Scientist: The surface to be covered on DinB, a damage-inducible protein from Bacillaceae, is a stretch of helices bearing hydrophobic side chains and histidines, bordered by loops with aromatic and acidic residues.

The target sequence is MFRQMEDFVHVWERETAQTSKLLSYLSDESLSQKVAPDHFTLEKLGVHLSQAITFMMSSAGLDLAPLEEHDAYNANEIKALYEQTANGFVRVLQEQWNDEKLSETTTFFGSETTYGSILYLLLQHQTHHRGQMTVLMRQAGLTVPGMVGPSREEWAAMKG

The starting minibinder, 64 residues long, is MTIRERLKAFLEAAVNYRKRFGKGAKYLIETAVMLFKDNFPEVPDKKVEKLKIELLEEIKKENQ

Backbone model:
Amino acid sequence: MFRQMEDFVHVWERETAQTSKLLSYLSDESLSQKVAPDHFTLEKLGVHLSQAITFMMSSAGLDLAPLEEHDAYNANEIKALYEQTANGFVRVLQEQWNDEKLSETTTFFGSETTYGSILYLLLQHQTHHRGQMTVLMRQAGLTVPGMVGPSREEWAAMKG
Amino acid sequence: MTIRERLKAFLEAAVNYRKRFGKGAKYLIETAVMLFKDNFPEVPDKKVEKLKIELLEEIKKENQ
Repeated sequence: MFRQMEDFVHVWERETAQTSKLLSYLSDESLSQKVAPDHFTLEKLGVHLSQAITFMMSSAGLDLAPLEEHDAYNANEIKALYEQTANGFVRVLQEQWNDEKLSETTTFFGSETTYGSILYLLLQHQTHHRGQMTVLMRQAGLTVPGMVGPSREEWAAMKG
Repeated sequence: MTIRERLKAFLEAAVNYRKRFGKGAKYLIETAVMLFKDNFPEVPDKKVEKLKIELLEEIKKENQ
């Protein structure tokens, strides 16, 4: 779990830059790609990265502006939404939460945890779905950037 | 807590988010279900779908 806001912000900025880079390789033609008929499309996974930030952190009590709702997203819109959401979230987070908050306990989706652990869960969730997207992008024949997700060393440093 | 109670917590968060901001994306329920499945991967998808339907009706009645 995170106990210092600066540690989270540093990792978040690195991870969002990598995710933004990945999203820049999306094409509109690839957005219907999915692993199997009952799985989410690449479009839905890309939009979910942003929706999950707002949903999880609003549920944790952060006062975030709601996302603009669209029925469908093209590749450029997915990237723009992500950049706006990820950057807006971290700015609001730094305004509303401090280091002492991160050690406080709360109930999150029916479970007792800390605010620092919620930030760690958000990061894990983001990395997990980004990994799913790299697989779908390769299946769609897209170029996948060489650095996707944290290295083993970066994960070890984040756990401290 | 039971699996049913845990899923209800995710769905209530989605419903409350929709109410708080007026117009909610249809994706809020889907987002809540995806997060639940990430945390409880052992629960079969068929059971999650059945519980989702029952719980959304229950939440709707509680909010009337």

How do they meet?

Colleague: Binder helix 1 lies against target F109 and F55 and reaches D63 and P66. Helix 2 also covers target F55, along with K44, H48, H125 and H129. All the structures and binding outcomes we discuss are computed, and none is measured. Each mutant is compared with the parent, the best design so far.

Scientist: What does R6->L/F21->K do?

Colleague: Computed binding goes down. In helix 1, leucine cannot keep R6's hydrogen bond to target S111. K21 still rests on target P66 and forms a salt bridge with target D63, but binder R20 loses its own bridge to that aspartate.

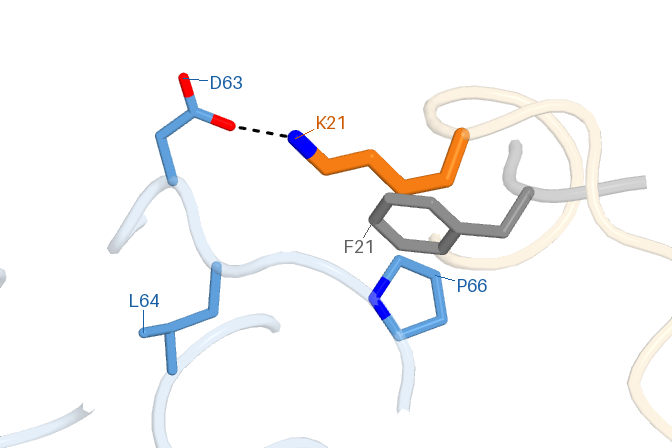
F21->K is shown near target D63, L64 and P66, with the old side chain gray, the new one orange and target residues blue. Throughout, dashed lines are the polar contacts of just the one model drawn; the description keeps to bonds found in a majority of the models.

Scientist: And A14->S/E30->W?

Colleague: That is a predicted loss. On helix 2, W30 lies against target F40, K44 and H48 but gives up the glutamate's salt bridge to K44. S14 keeps touching target F55, now bringing a hydroxyl to a nonpolar ring. Either change could be responsible.

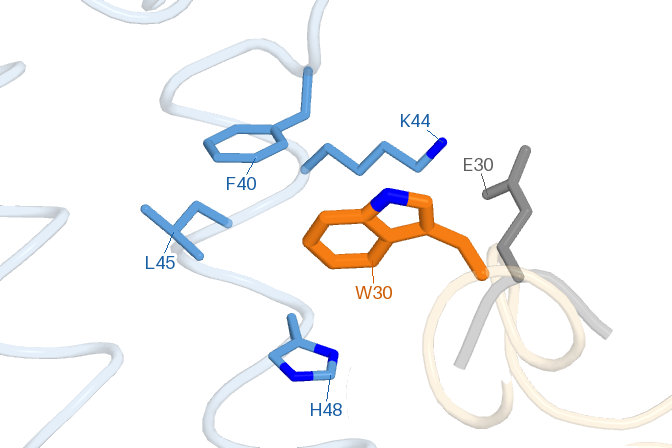
E30->W is shown with target F40, K44, L45 and H48.

Scientist: How about A13->D/T31->S?

Colleague: It is predicted to be severely damaging. In the parent, A13 sits against target F55 and F109, and T31 against target H48 and F55. The mutant cannot be placed reliably, so its contacts are unknown, though a charge between two phenylalanines is plausibly costly.

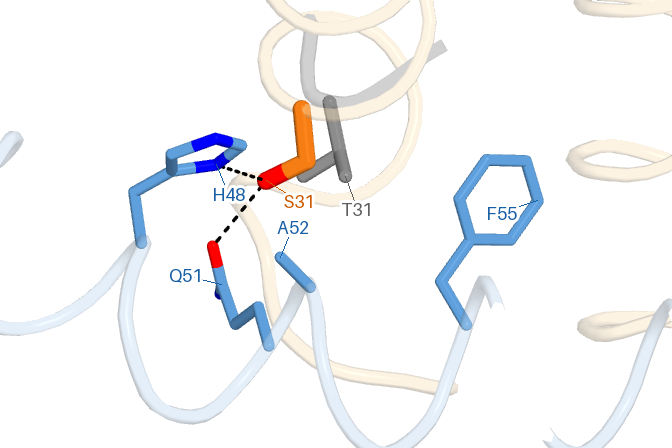
T31->S is shown with target H48, Q51, A52 and F55.

Scientist: What happens with R20->N/D38->N?

Colleague: Predicted binding is greatly reduced. R20's salt bridge to target D63 and D38's hydrogen bond to target H129 both disappear. The binder shifts, gaining contacts with target K44 and H48 but losing several along target F109 to S111. The two charged side chains may help hold it in register.

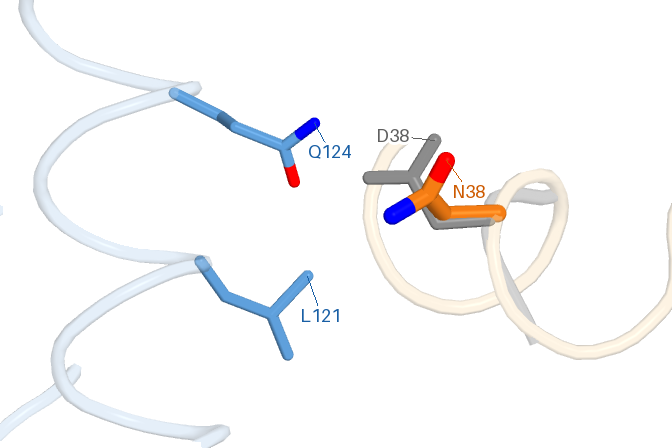
D38->N is shown near target L121 and Q124, with the old binder overlaid on the new pose.

Scientist: And R6->H/A14->L?

Colleague: A large predicted loss. H6 only grazes target F109 and S111, without the arginine's hydrogen bond. L14 meets target F55 as alanine does, so the contacts hardly explain the size of the drop; the bulkier leucine may crowd that spot.

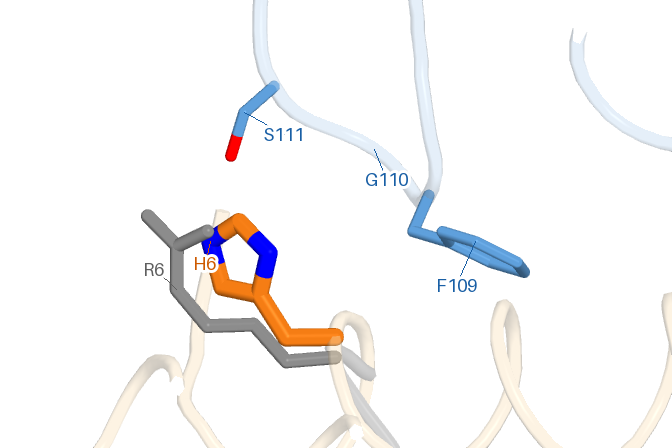
R6->H is shown beside target F109, G110 and S111.

Scientist: What about F21->K alone?

Colleague: Predicted binding is essentially unchanged, and the parent stays. Lysine's long chain keeps the contact with target P66, while its charge takes over target D63 from binder R20, trading one bridge for another. That points to R6->L as the harmful half of the earlier pair.

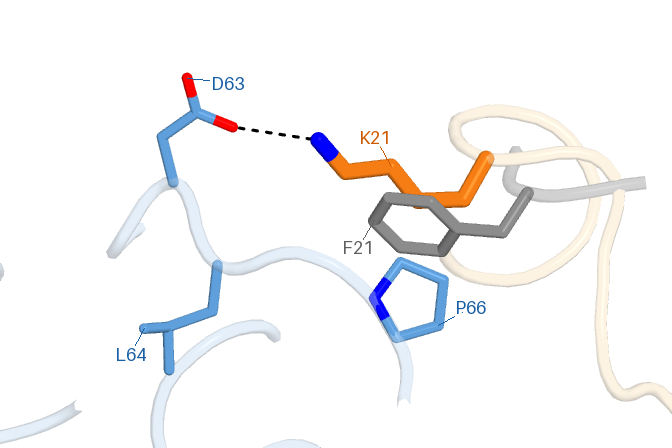
F21->K is shown with target D63, L64 and P66.

Scientist: How does T31->A/D38->A fare?

Colleague: It is predicted to diminish binding. A31 scarcely reaches target H48 and F55, where threonine fits closely, and A38 cannot hydrogen-bond to target H129. Both truncations remove helix 2 contacts, and their shares cannot be separated.

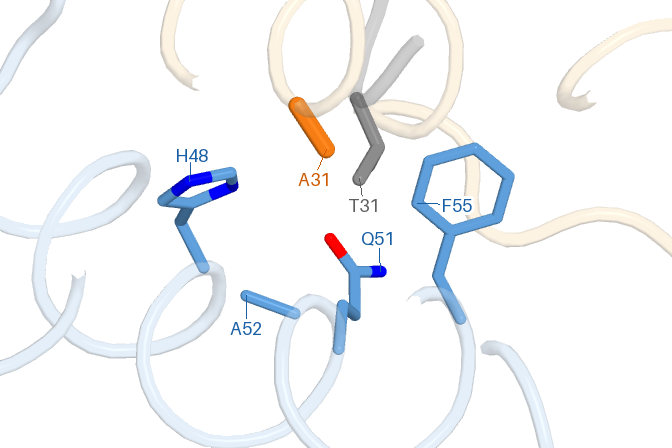
T31->A is shown facing target H48, Q51, A52 and F55.

Scientist: And F10->N/Y27->F?

Colleague: Computed binding falls. N10 still meets target F109, but with a polar amide in place of an aromatic ring. Y27 rests on target Q51, whereas F27, lacking the hydroxyl, only brushes Q51 and E69. Helix 1 seems to loosen too: binder A9, A13 and R20 lose their contacts with target F109, F55 and D63, respectively.

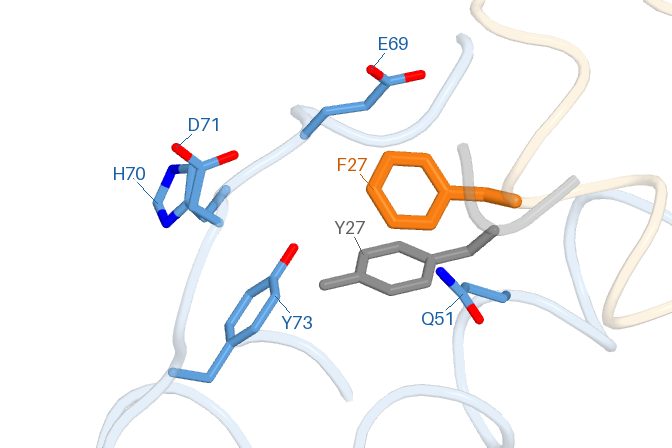
Y27->F is shown with target Q51, E69, H70, D71 and Y73.

Scientist: What does L28->M/T31->V do?

Colleague: It is predicted to boost binding, and becomes the parent. Flexible M28 settles on target F55, which leucine hardly reaches. Valine swaps threonine's hydroxyl for a methyl, keeping target H48 and F55 and adding Q51, while binder Y27 moves from target Q51 to E69. Better nonpolar coverage of F55 may explain it, through either substitution or both.

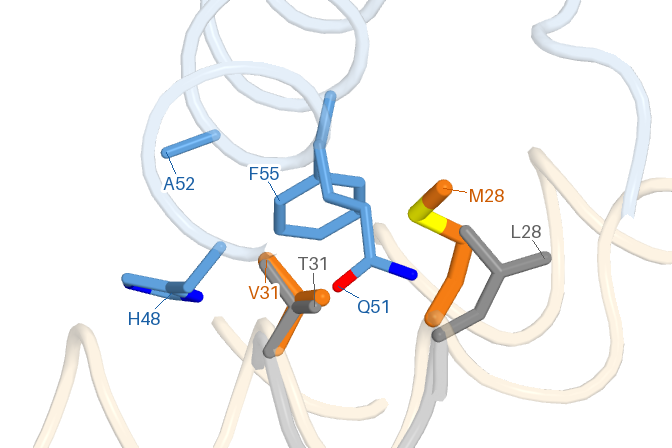
T31->V and L28->M are shown with target H48, Q51, A52 and F55.

Scientist: How about A25->G?

Colleague: Computed binding goes up, so G25 is carried forward. Alanine here, early in helix 2, only skims target E69, and glycine makes no lasting contact. The contacts don't explain the gain.

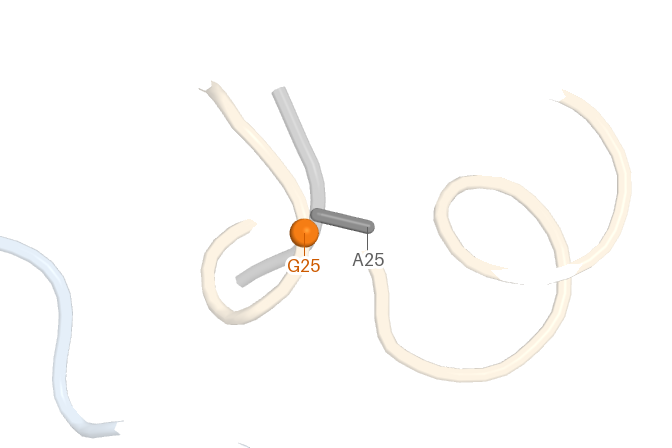
A25->G is shown, with no target residue near enough to draw.

Scientist: And M28->A/N39->M?

Colleague: A predicted gain, and both substitutions join the parent. A28 still touches target F55 despite its size, although binder Y17 loses target T54. M39 lies against target L121, which asparagine scarcely reaches. Pairing methionine with leucine makes hydrophobic sense, but neither substitution is tested alone.

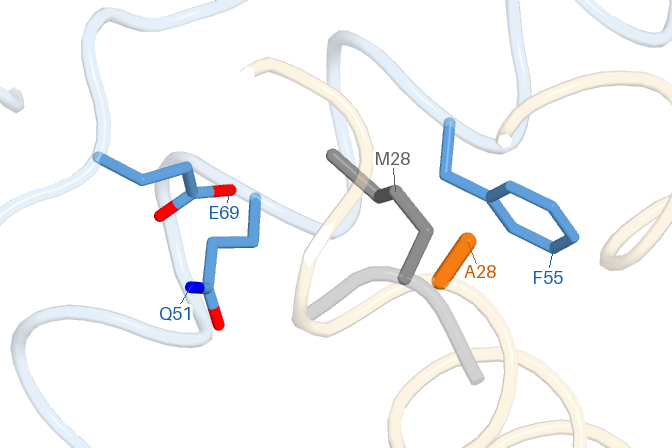
M28->A is shown with target Q51, F55 and E69.

Scientist: What comes of F21->I/V31->I?

Colleague: Predicted binding is reduced. I21 keeps target P66, while I31 keeps target Q51 and F55 but loses H48. Binder Y27 gains a hydrogen bond to the backbone of target H70, and binder E30 stops lying against target K44. The extra carbon at 31 may nudge helix 2, though losing the ring at 21 could also matter.

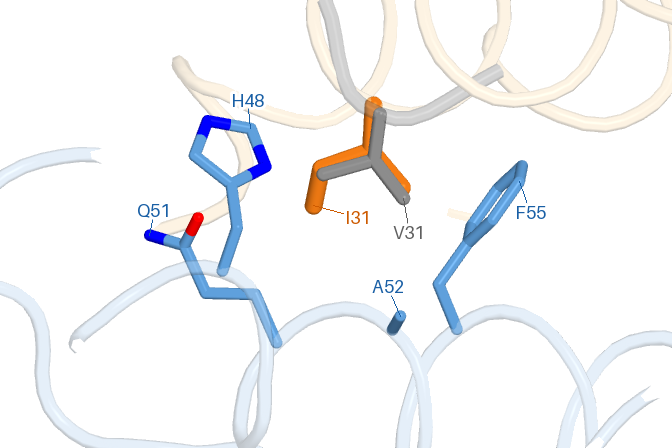
V31->I is shown beside target H48, Q51, A52 and F55.

Scientist: And A13->L/A28->G?

Colleague: Computed binding goes down sharply. L13 reaches target F108 as well as F109, but binder R6 loses its hydrogen bond to target S111, and G28 nearly loses target F55. Leucine may wedge helix 1 away from the loop, and glycine may weaken helix 2.

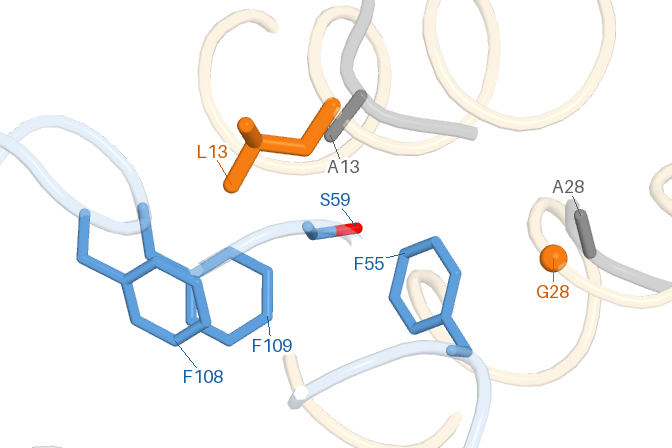
A13->L and A28->G are shown with target F55, S59, F108 and F109.

Scientist: What about Y27->L/E30->D?

Colleague: That pair is predicted to be damaging. L27 retains target E69 but not Q51. D30 has glutamate's charge but is one carbon shorter, apparently too short to bridge to target K44. Binder K26's salt bridge to target D71 also goes, as does binder R6's bond to target S111.

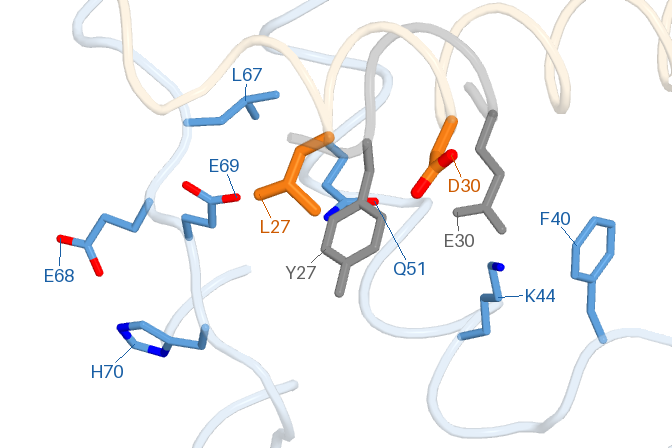
Y27->L and E30->D are shown with target residues including F40, K44, Q51 and E69.

Scientist: How does G24->P/V31->T fare?

Colleague: It is predicted to be tolerated, with no clear change, so the parent stays. P24 rests on target P66, which glycine only brushes, and proline often suits the start of a helix. T31 keeps target Q51 and F55 but loses H48. The two may each be neutral, or may cancel.

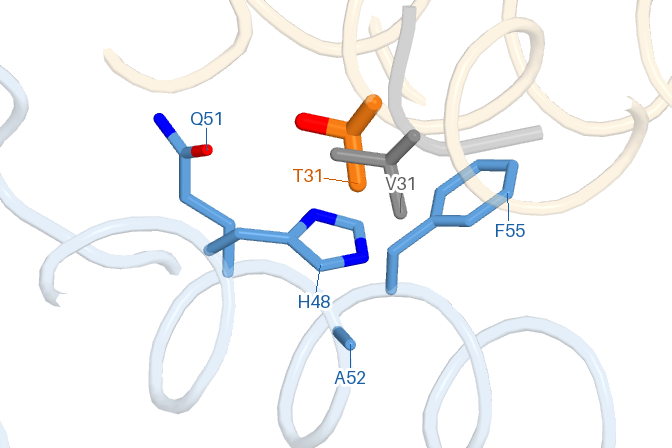
V31->T is shown with target H48, Q51, A52 and F55.

Scientist: And A32->L?

Colleague: A large predicted loss from one substitution. Both side chains touch target F55, so the contacts alone give no reason. My inference is that helix 2 passes so close to that ring that a methyl fits and leucine does not.

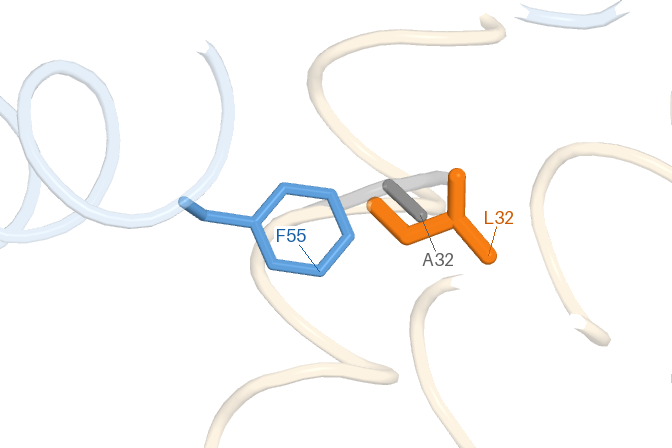
A32->L is shown next to target F55.

Scientist: What does F10->T/A28->D do?

Colleague: It is predicted to diminish binding greatly. D28 gives up alanine's contact with target F55 and puts a negative charge near target E69, which probably repels it. T10 still touches target F109, with less surface than phenylalanine offers. Binder M34 gains target H129, while binder E30 no longer lies along target K44.

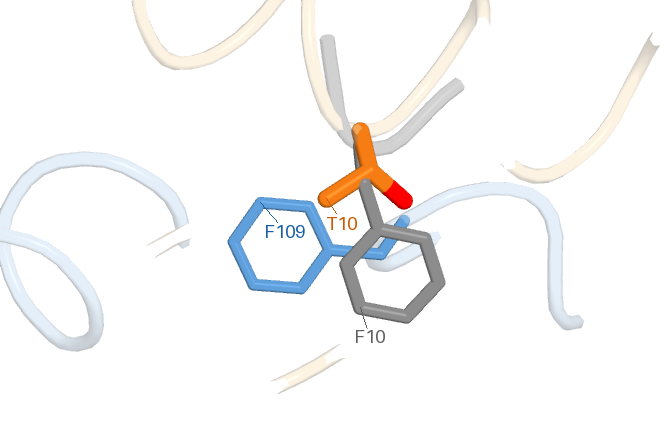
F10->T is shown beside target F109.

Scientist: How about R20->K/V31->Y?

Colleague: Computed binding drops steeply. K20 keeps the charge but not the bridge to target D63, perhaps lacking arginine's reach. Y31 holds target H48 and F55 and trades Q51 for A52, while binder Y17 regains target T54. The large ring at 31 may overfill the space between the helices.

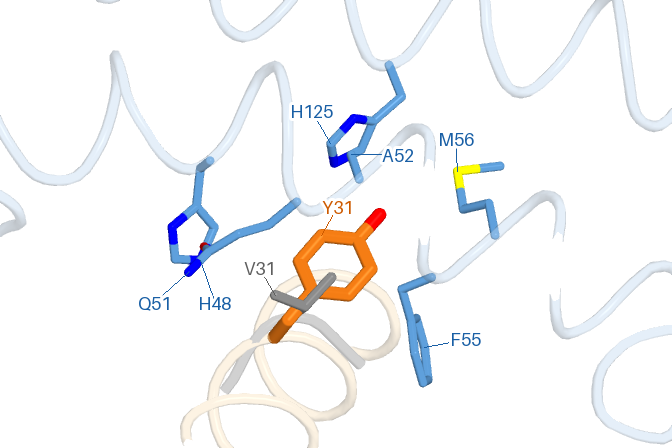
V31->Y is shown with target H48, Q51, A52, F55, M56 and H125.

Scientist: And L35->A?

Colleague: Predicted binding is reduced. From helix 2, leucine spans target M56, F109 and H125, whereas alanine just grazes H125. That probably leaves a largely hydrophobic hollow unfilled.

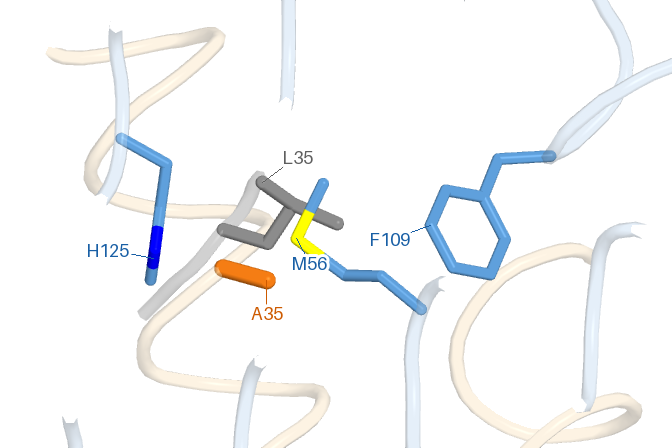
L35->A is shown with target M56, F109 and H125.

Scientist: Which design is best overall?

Colleague: The one carrying A25->G/L28->A/T31->V/N39->M relative to the start, over which its predicted binding is greatly improved.

Its sequence is MTIRERLKAFLEAAVNYRKRFGKGGKYAIEVAVMLFKDMFPEVPDKKVEKLKIELLEEIKKENQ

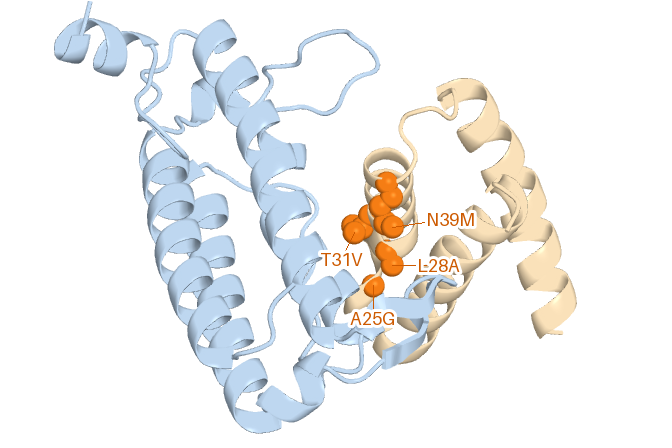
The whole final complex is shown with the target pale blue, the binder pale orange and side chains that differ from the start as orange spheres.

Scientist: So what does this target want from a binder?

Colleague: The predictions favor a close nonpolar fit around target F55 and F109. On the binder, that means alanine at 13, 14, 28 and 32, a compact valine or possibly threonine at 31, and aromatics at 10 and 27. Longer hydrophobic side chains suit 35, reaching target M56 and H125, and 39, reaching target L121. Glycine is favored at 25 for unclear reasons, and 21 accepts phenylalanine or lysine.

Around that core, they favor binder R6, R20, E30 and D38, paired with target S111, D63, K44 and H129, respectively. They disfavor shortening or neutralizing those partners, adding bulk at 13, 14, 31 or 32, and placing acidic side chains beside target F55 or E69. Most of this is inferred from paired substitutions; the clearest predicted packing preferences are to keep 32 small and 35 large enough to fill its site.